A phenylalanine in a short loop stood out at the site studied here, next to strands carrying a second phenylalanine and an arginine. The target was a CSD domain-containing protein from unclassified Bdellovibrionales, possibly one domain of a longer chain, and the binder was a nanobody. All structures and effects on binding described here were computed by a predictive model, not measured at the bench.

Target sequence: MIFGRIKCYFQSRGYGYIEDFSGREVYFYYTSVEGAAPCDIVNGASVCFEVISTGIGLEAQHVKISNML

Starting nanobody: QVKLEESGGGLVQAGRSLRLSCAASEHSGSIEYWGWFRQAPGKERESVAVIAVSTGATSYADSVKGRFTISRDNAKKTLYLQMNSLKPEDTAVYYCAAALRGGPFEKSWGQGTQVTVSS

Modelled complex:
């Protein structure tokens, strides 16, 4: 389990990037986000996730958004 | 800006234990992620252990899982790293780092504390 924040999310494309606490940039598809609708994915949201290495970089799996409010 | 001060480093024999402390002043109540990094000679700084303050969830580097435990004391505004079964490869400068809620995802860093593990 890795901690981070959504750095940017492209609503029209359905993907984005997370910056983890270690400073790595991690790619994610909206389909990997659990418990949230795609329209509720916003920049700056706190997340936890699993990381896999792909041929094009790091990808997040099982992304959970921390909703503290 | 949160100010962080590490302590508890030193020289220790392999197989022994050491506990690091990181005291936070000013804005400690706004910390979202609080953790330990280390930098060994000739290597890049790496994440060791992180705690998510709101949930208490923890994350560890694979190299320290089962040996190191991160914890905090809310009343003392202090983060701890219990380091058991120390190995020579754990020798590094250990840094405390924190990221605040609602701001840029930039870390505030302590000055570091040296941990040296002799064989």
């Amino acid at each position: 389990m890795i901690f981070g924040r959504i750095k940017c999310y492209f609503q029209s494309r359905g993907y984005g990037y997370i910056e983890d606490f270690s400073g790595r940039e991690v790619y994610f598809y909206y389909t990997s986000v659990e418990g949230a609708a795609p329209c509720d994915i916003v920049n700056g949201a706190s997340v936890c996730f699993e990381v896999i290495s792909t041929g094009i970089g790091l990808e997040a799996q099982h992304v959970k958004i921390s909703n503290m409010l | 800006q949160v100010k962080l001060e590490e302590s508890g480093g030193g020289l220790v024999q392999a197989g022994r234990s050491l506990r690091l402390s990181c005291a936070a002043s000013e804005h400690s109540g706004s910390i979202e992620y609080w953790g330990w990094f280390r930098q060994a000679p000739g290597k890049e700084r790496e994440s060791v252990a992180v705690i998510a303050v709101s949930t208490g969830a923890t994350s560890y580097a694979d190299s320290v899982k089962g040996r190191f435990t991160i914890s905090r004391d809310n009343a003392k505004k202090t983060l701890y790293l219990q380091m058991n079964s120390l190995k020579p490869e754990d020798t590094a400068v250990y840094y405390c780092a924190a990221a605040l809620r609602g701001g840029p995802f930039e870390k505030s860093w302590g000055q570091g504390t040296q941990v040296t593990v002799s064989s």

Residues are numbered sequentially along each chain, not by an antibody scheme. At the start, nanobody Y33 and V50 rested against both target phenylalanines, F3 and F21, while E32 and the CDR3 backbone engaged target R5. Each mutant was built on the running best and compared with it.

## Mutant 1: the CDR3 glycines

G102W+G103F put aromatic rings into CDR3, where G102 had grazed target R5 and G103 had hydrogen-bonded to it through the backbone. Predicted affinity fell, and no reliable pose emerged. Bulky residues may have kept the loop from turning its backbone toward the arginine.

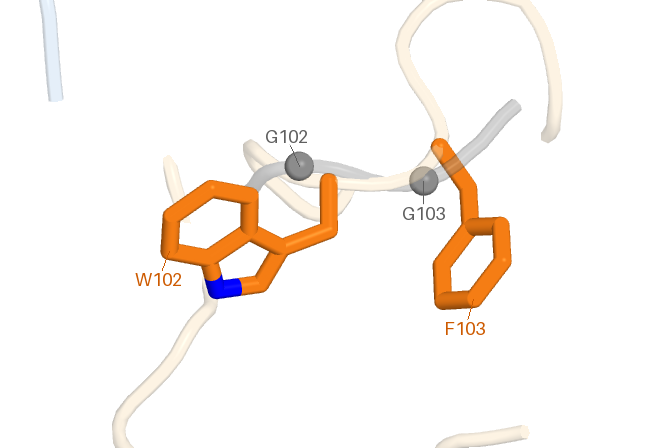
G102W+G103F, with no target residue near enough to draw; close-ups show old side chains in gray, new ones in orange and target residues in blue. Dashes in these pictures mark polar contacts in a single prediction; only those that persist from model to model count as bonds in the text.

## Mutant 2: aromatics in CDR1 and CDR3

In Y33S+F105H, the outgoing tyrosine had packed against target F3 and F21 and hydrogen-bonded to the G4 backbone, while the phenylalanine had covered target G4, R5, E19 and F21. The pair lowered predicted affinity. The model could not place the nanobody with confidence, plausibly because both replacements offered less nonpolar surface.

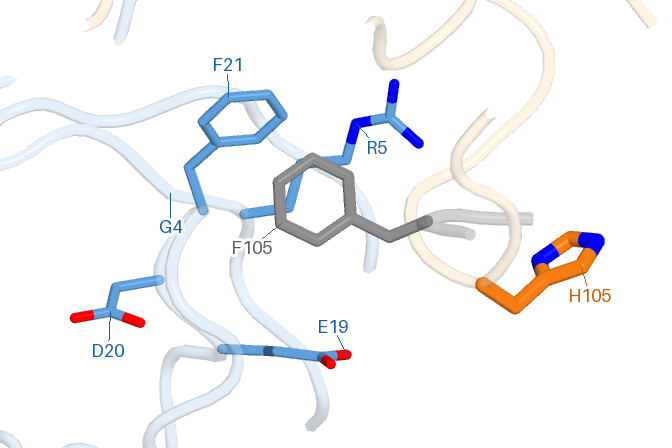
F105H laid onto the earlier pose, beside target G4, R5, E19, D20 and F21.

## Mutant 3: positions 102 and 105

G102W+F105G added a ring where glycine had brushed target R5 and removed the one lying across target G4, R5, E19 and F21. Predicted affinity dropped, leaving the binding geometry uncertain. A ring at 102 probably could not fill the space vacated at 105.

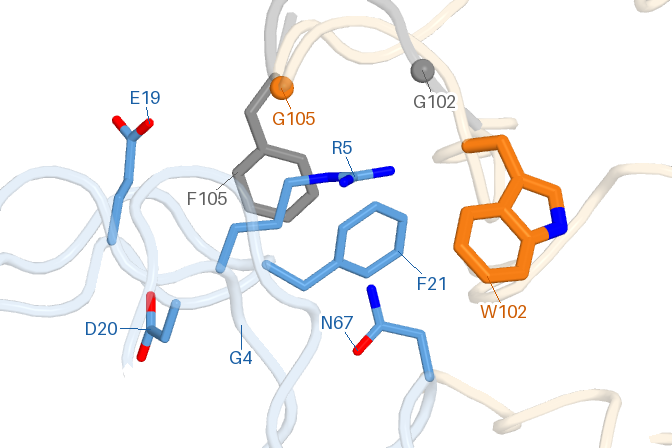
G102W+F105G, with target residues including R5, E19, F21 and N67.

## Mutant 4: positions 32 and 54

E32Y+S54D replaced a CDR1 glutamate that had formed a salt bridge with target R5 and a hydrogen bond with target S46, along with a CDR2 serine lacking steady contact. Predicted affinity declined, and no dependable pose was found. Tyrosine may have been too large for this polar spot.

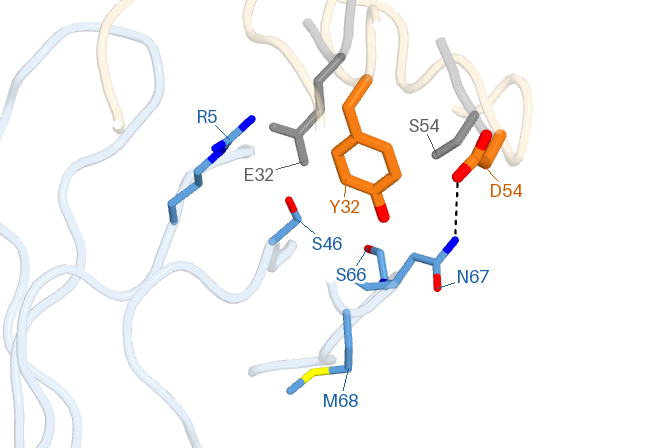
E32Y+S54D near target R5, S46, S66, N67 and M68.

## Mutant 5: positions 59 and 103

S59I+G103N changed two hydrogen-bonding residues. S59 in CDR2 had bonded to the target M1 backbone and touched F3, and the G103 backbone had bonded to target R5. The result was a fall in predicted affinity, with the docking unresolved. Isoleucine lacks serine's hydroxyl, and asparagine could have altered the CDR3 turn, so either might have contributed.

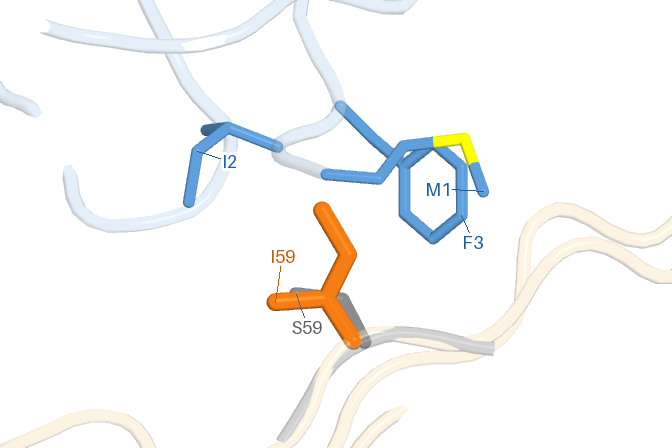
S59I laid onto the earlier pose, next to target M1, I2 and F3.

## Mutant 6: positions 54 and 105

S54D+F105W altered the serine without steady contact and enlarged the ring lying on target G4, R5, E19 and F21. Predicted affinity was essentially unchanged, and the swaps were not kept. W105 retained those contacts, reached target D20 and hydrogen-bonded to the E19 and D20 backbones, while D54 stayed clear of the target. The contacts did not explain why this brought no gain. The tolerance of S54D here pointed to E32Y as the likelier problem in mutant 4.

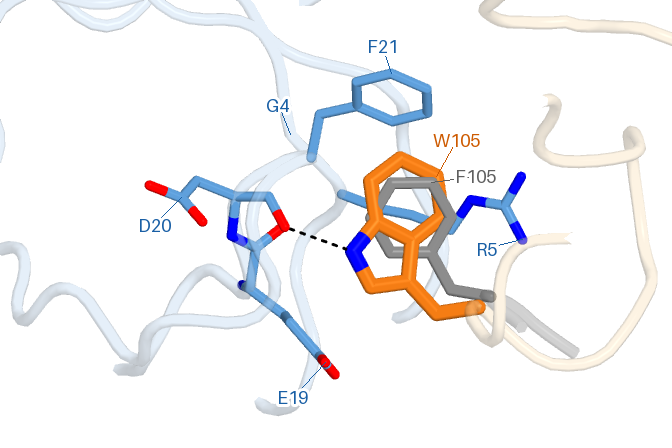
F105W against target G4, R5, E19, D20 and F21.

## Mutant 7: positions 33 and 100

Y33K+L100G removed the tyrosine spanning target F3, G4 and F21 and a CDR3 leucine whose backbone had bonded to target R5. Predicted affinity went down, and no trustworthy complex formed in the model. Lysine would have brought charge to an aromatic patch near an arginine, and glycine may have loosened the loop.

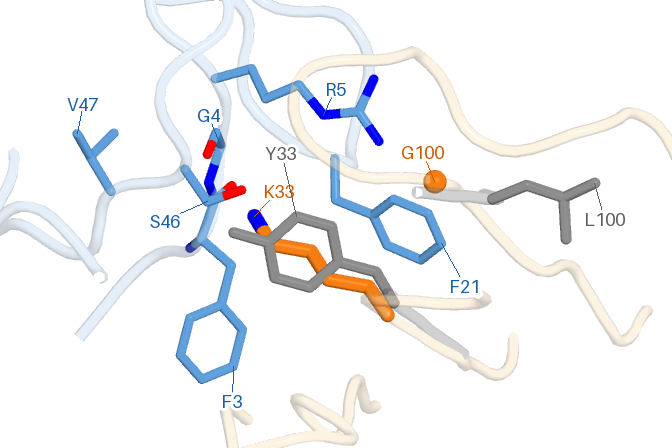
Y33K+L100G laid onto the earlier pose, with target residues including F3, G4, R5 and F21.

## Mutant 8: methionines in CDR2 and CDR3

T55M+F105M replaced a CDR2 threonine with no lasting target contact and the phenylalanine over target G4, R5, E19 and F21. Predicted affinity rose, making this the running best. M105 covered the same residues, and M55 reached target F3, S46, V47, C48 and S66. The added CDR2 packing was a plausible source of the gain, although neither swap was tested alone.

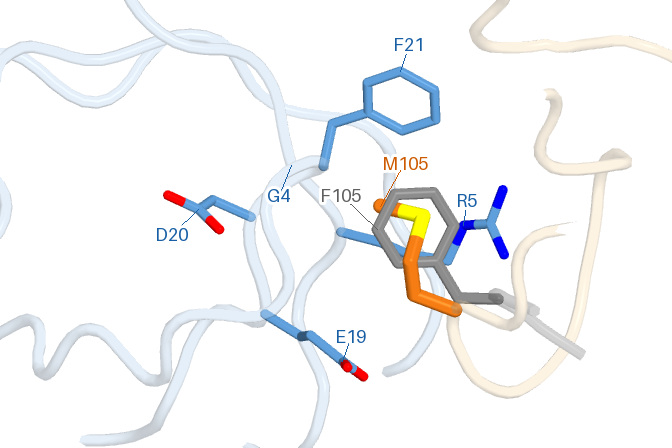
F105M beside target G4, R5, E19, D20 and F21.

## Mutant 9: an amide and a glycine

E32Q+S54G came next. In the running best, E32 had hydrogen-bonded to target S46 but no longer held its salt bridge, and S54 had skimmed target S66. The pair raised predicted affinity and was carried forward.

Q32 hydrogen-bonded to target R5, S46 and the L69 backbone, and G54 lay lightly against target M68 and L69. Nanobody A52 gained packing on L69, while M55 left target F3, S46 and V47 to pack on M68 and bond with it backbone to backbone. An amide can both donate and accept hydrogen bonds, and glycine leaves room, so together they may have let the target's C-terminal tail settle against the nanobody.

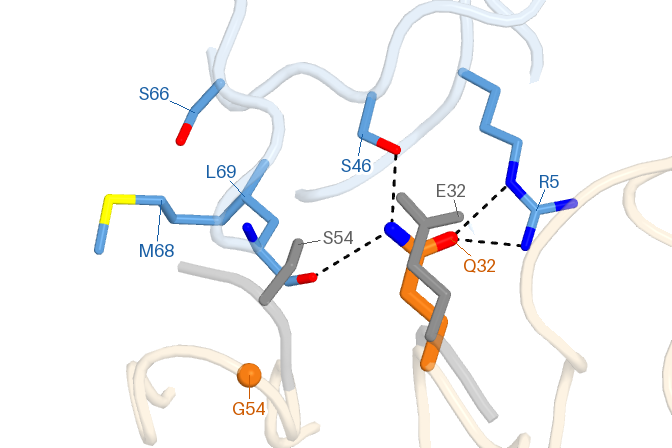
E32Q+S54G with target R5, S46, S66, M68 and L69.

## Mutant 10: glycines in CDR1 and CDR2

G35Q+G54A added side chains where G35 had just reached target F21 and G54 had brushed target M68 and L69. Predicted affinity fell sharply, with no credible pose. Glutamine could have crowded F21 or the nanobody's own neighboring residues, and alanine could have strained the CDR2 turn.

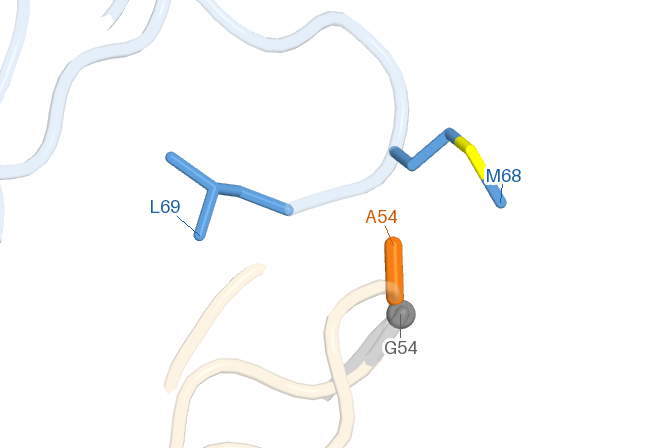
G54A laid onto the earlier pose, near target M68 and L69.

## Mutant 11: positions 54 and 57

G54V+A57P changed the glycine beside target M68 and L69 and a CDR2 alanine resting on target F3. Predicted affinity came out lower. V54 packed on both tail residues, P57 still met F3 and M105 picked up contact with target F21, but M55 lost its packing on L69. Both new residues restrict the backbone, which may have cost more than the added contact repaid.

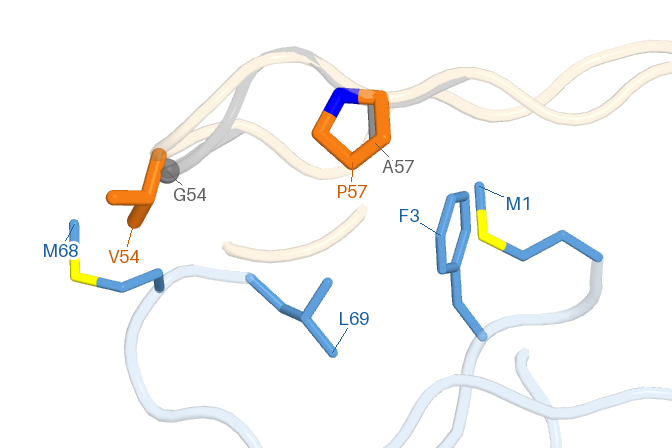
G54V+A57P alongside target M1, F3, M68 and L69.

## Mutant 12: positions 33 and 50

Y33F+V50P altered two residues that had each touched target F3 and F21, with Y33 also packing on target G4 and bonding to its backbone. A decline in predicted affinity followed. F33 kept the packing and reached target R5 but lacked the hydrogen bond. Nanobody P50 and S59 both lost F3, although M105 gained F21. The missing hydroxyl and the thinner cover over F3 were both reasonable explanations.

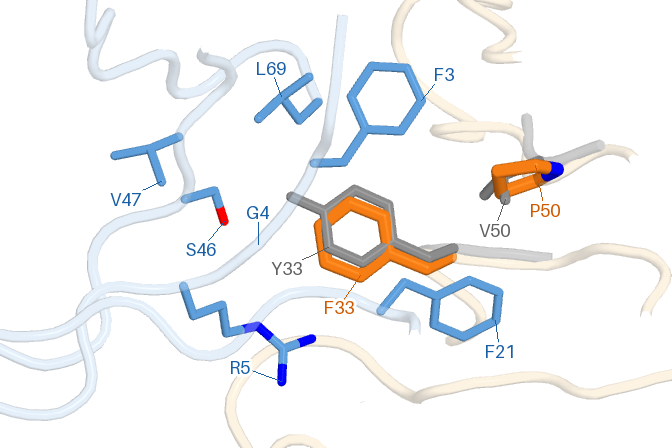
Y33F+V50P with target residues including F3, G4, R5 and F21.

## Mutant 13: positions 33 and 102

Y33E+G102A put an acid in place of the tyrosine on target F3, G4 and F21, and a methyl group on the glycine grazing target R5. Predicted affinity plunged, and the model settled on no clear pose. Burying a carboxylate between phenylalanines was probably costly, though the alanine may also have disturbed CDR3.

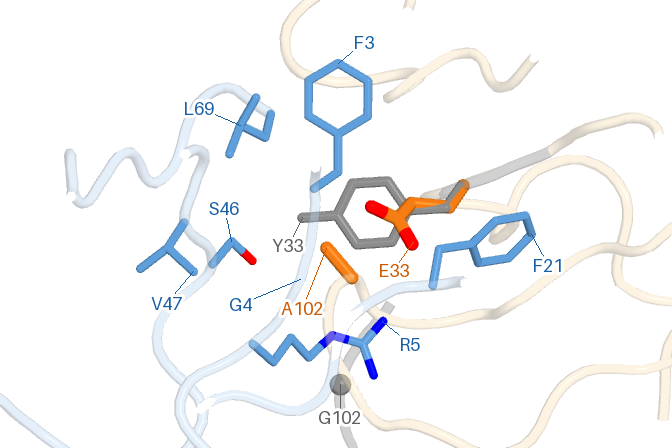
Y33E+G102A laid onto the earlier pose, with target residues including F3, G4, R5 and F21.

## Mutant 14: positions 34 and 55

W34F+M55Y replaced a CDR1 tryptophan only marginally touching target F21 and the methionine that had packed on target M68 and L69 and bonded to the M68 backbone. The fall in predicted affinity was large, and the pose was indeterminate. Residue 34 usually points into a nanobody's core, so shrinking it may have unsettled CDR1, while a rigid ring at 55 may have obstructed the tail.

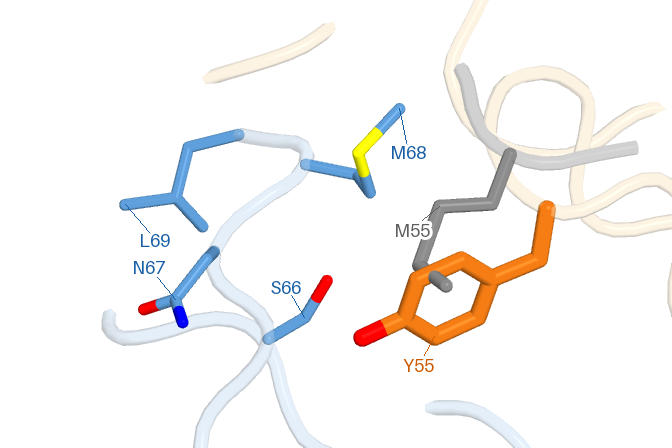
M55Y near target S66, N67, M68 and L69.

## Mutant 15: positions 55 and 57

M55S+A57L shortened the residue holding target M68 and L69 and lengthened the one on target F3. Predicted affinity climbed, and this mutant became the running best. S55 preserved the backbone bond with M68 and the packing on L69, suggesting that a long side chain was no longer needed there. L57 covered target M1 as well as F3, a good chemical match for leucine and a possible source of the gain.

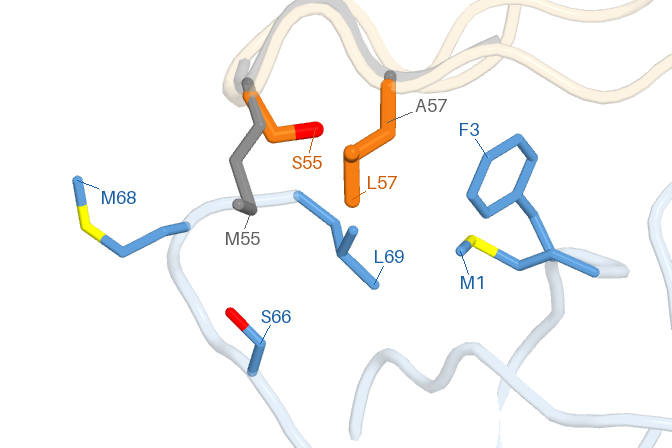
M55S+A57L with target M1, F3, S66, M68 and L69.

## Mutant 16: positions 50 and 107

V50F+K107N changed the valine against target F3 and F21 and a CDR3 lysine that had packed on F21 and hydrogen-bonded to its backbone. Predicted affinity dropped steeply, and no convincing pose remained. A new ring may have overfilled the space by the two phenylalanines, and asparagine was perhaps too short to replace lysine.

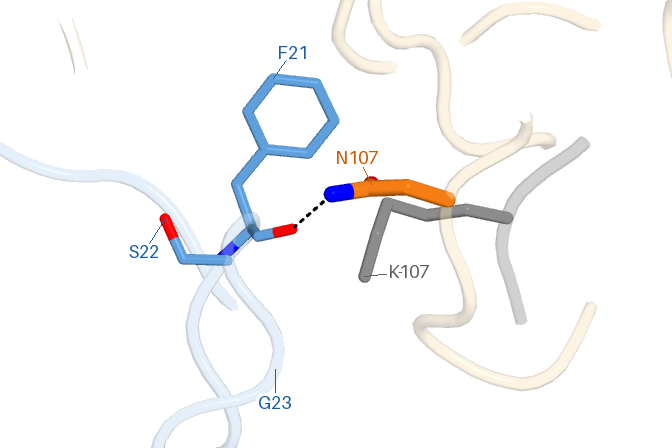
K107N beside target F21, S22 and G23.

## Mutant 17: positions 54 and 101

G54Q+R101S replaced the glycine skirting target M68 and L69 and a CDR3 arginine that by now hydrogen-bonded to the L69 backbone. Predicted affinity fell a long way. Q54 packed on M68, but S101 merely brushed target R5. Losing the arginine's hold on the tail probably mattered, though glutamine at 54 may have shared the cost.

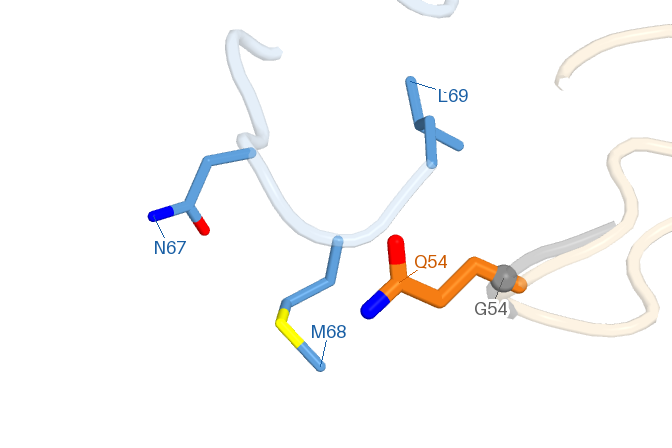
G54Q next to target N67, M68 and L69.

## Mutant 18: positions 54 and 100

G54N+L100M changed the same glycine by the target's tail and the leucine whose backbone had bonded to target R5. The swaps reduced predicted affinity. Both new residues reproduced the old contacts, yet nanobody A52 and S55 lost target L69, and G102 lost a backbone bond to R5. Small shifts in the loops seemed to have spread to neighboring residues.

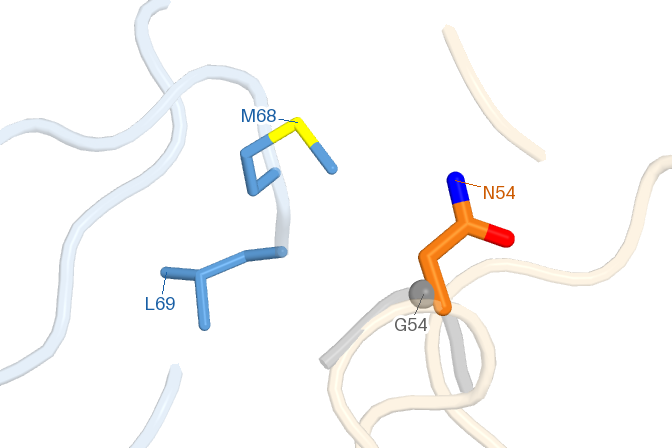
G54N near target M68 and L69.

## Mutant 19: positions 32 and 101

Q32E+R101K altered two residues bonded to the target L69 backbone, with Q32 also bonding to target R5 and S46. Predicted affinity was much lower. E32 formed a salt bridge with R5 and kept S46, while K101 only grazed R5, and neither held L69. Nanobody A52 also lost L69, S55 lost its bond to target M68, and Y33 lost packing on target G4. The salt bridge apparently could not compensate for releasing the tail.

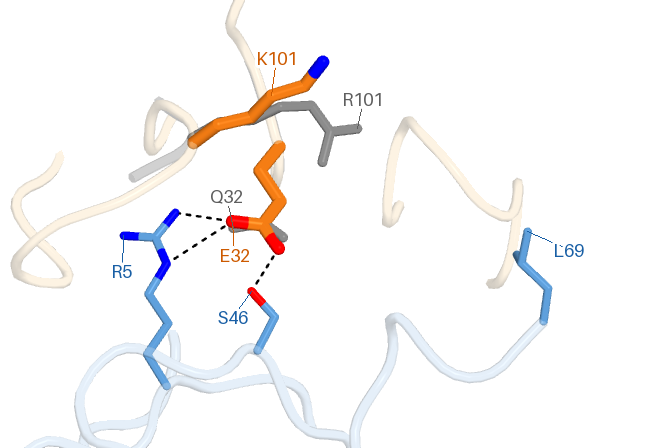
Q32E+R101K with target R5, S46 and L69.

## The final design and its target

Mutant 15 was the best design overall, with a confidently modelled interface and a predicted affinity far above that of the start. It carried E32Q+S54G+T55S+A57L+F105M.

Final nanobody: QVKLEESGGGLVQAGRSLRLSCAASEHSGSIQYWGWFRQAPGKERESVAVIAVGSGLTSYADSVKGRFTISRDNAKKTLYLQMNSLKPEDTAVYYCAAALRGGPMEKSWGQGTQVTVSS

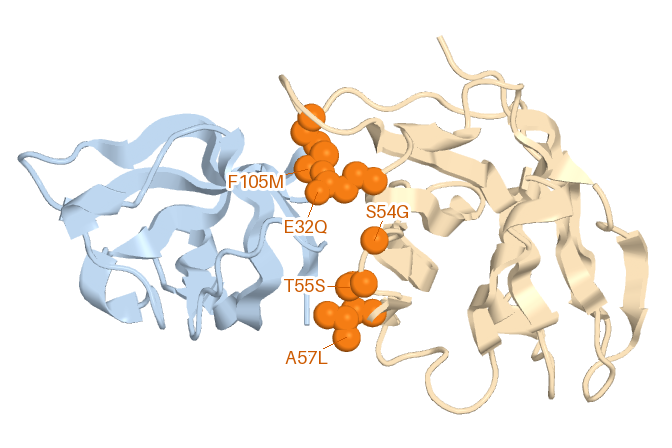
The whole final complex, with the target in pale blue, the nanobody in pale orange and side chains differing from the start as orange spheres.

Because every mutant paired swaps, preferences at single positions remained inferences. Around target F3 and F21, the predictions favored a close nonpolar fit: nanobody Y33, with its hydroxyl available to the target G4 backbone, compact V50 and A52, and leucine at 57 reaching target M1. Nanobody F37 and A99 added cover on F21, while S59 and K107 bonded to the backbones of target M1 and F21. Position 105 suited a sizable, mostly nonpolar side chain such as methionine.

Target R5 was held largely by the CDR3 backbone, where the predictions favored keeping L100 and the glycines at 102 and 103. At the target's M68 and L69 tail, they favored glutamine at 32, arginine at 101, glycine at 54 and a serine at 55 that preserved the backbone bond.

The changes to avoid, as modelled, were charged or small residues at 33, rings at 32, 50 or 55, proline at 50 or 57, side chains on the interface glycines, and any swap that traded the hold on the tail for a local contact.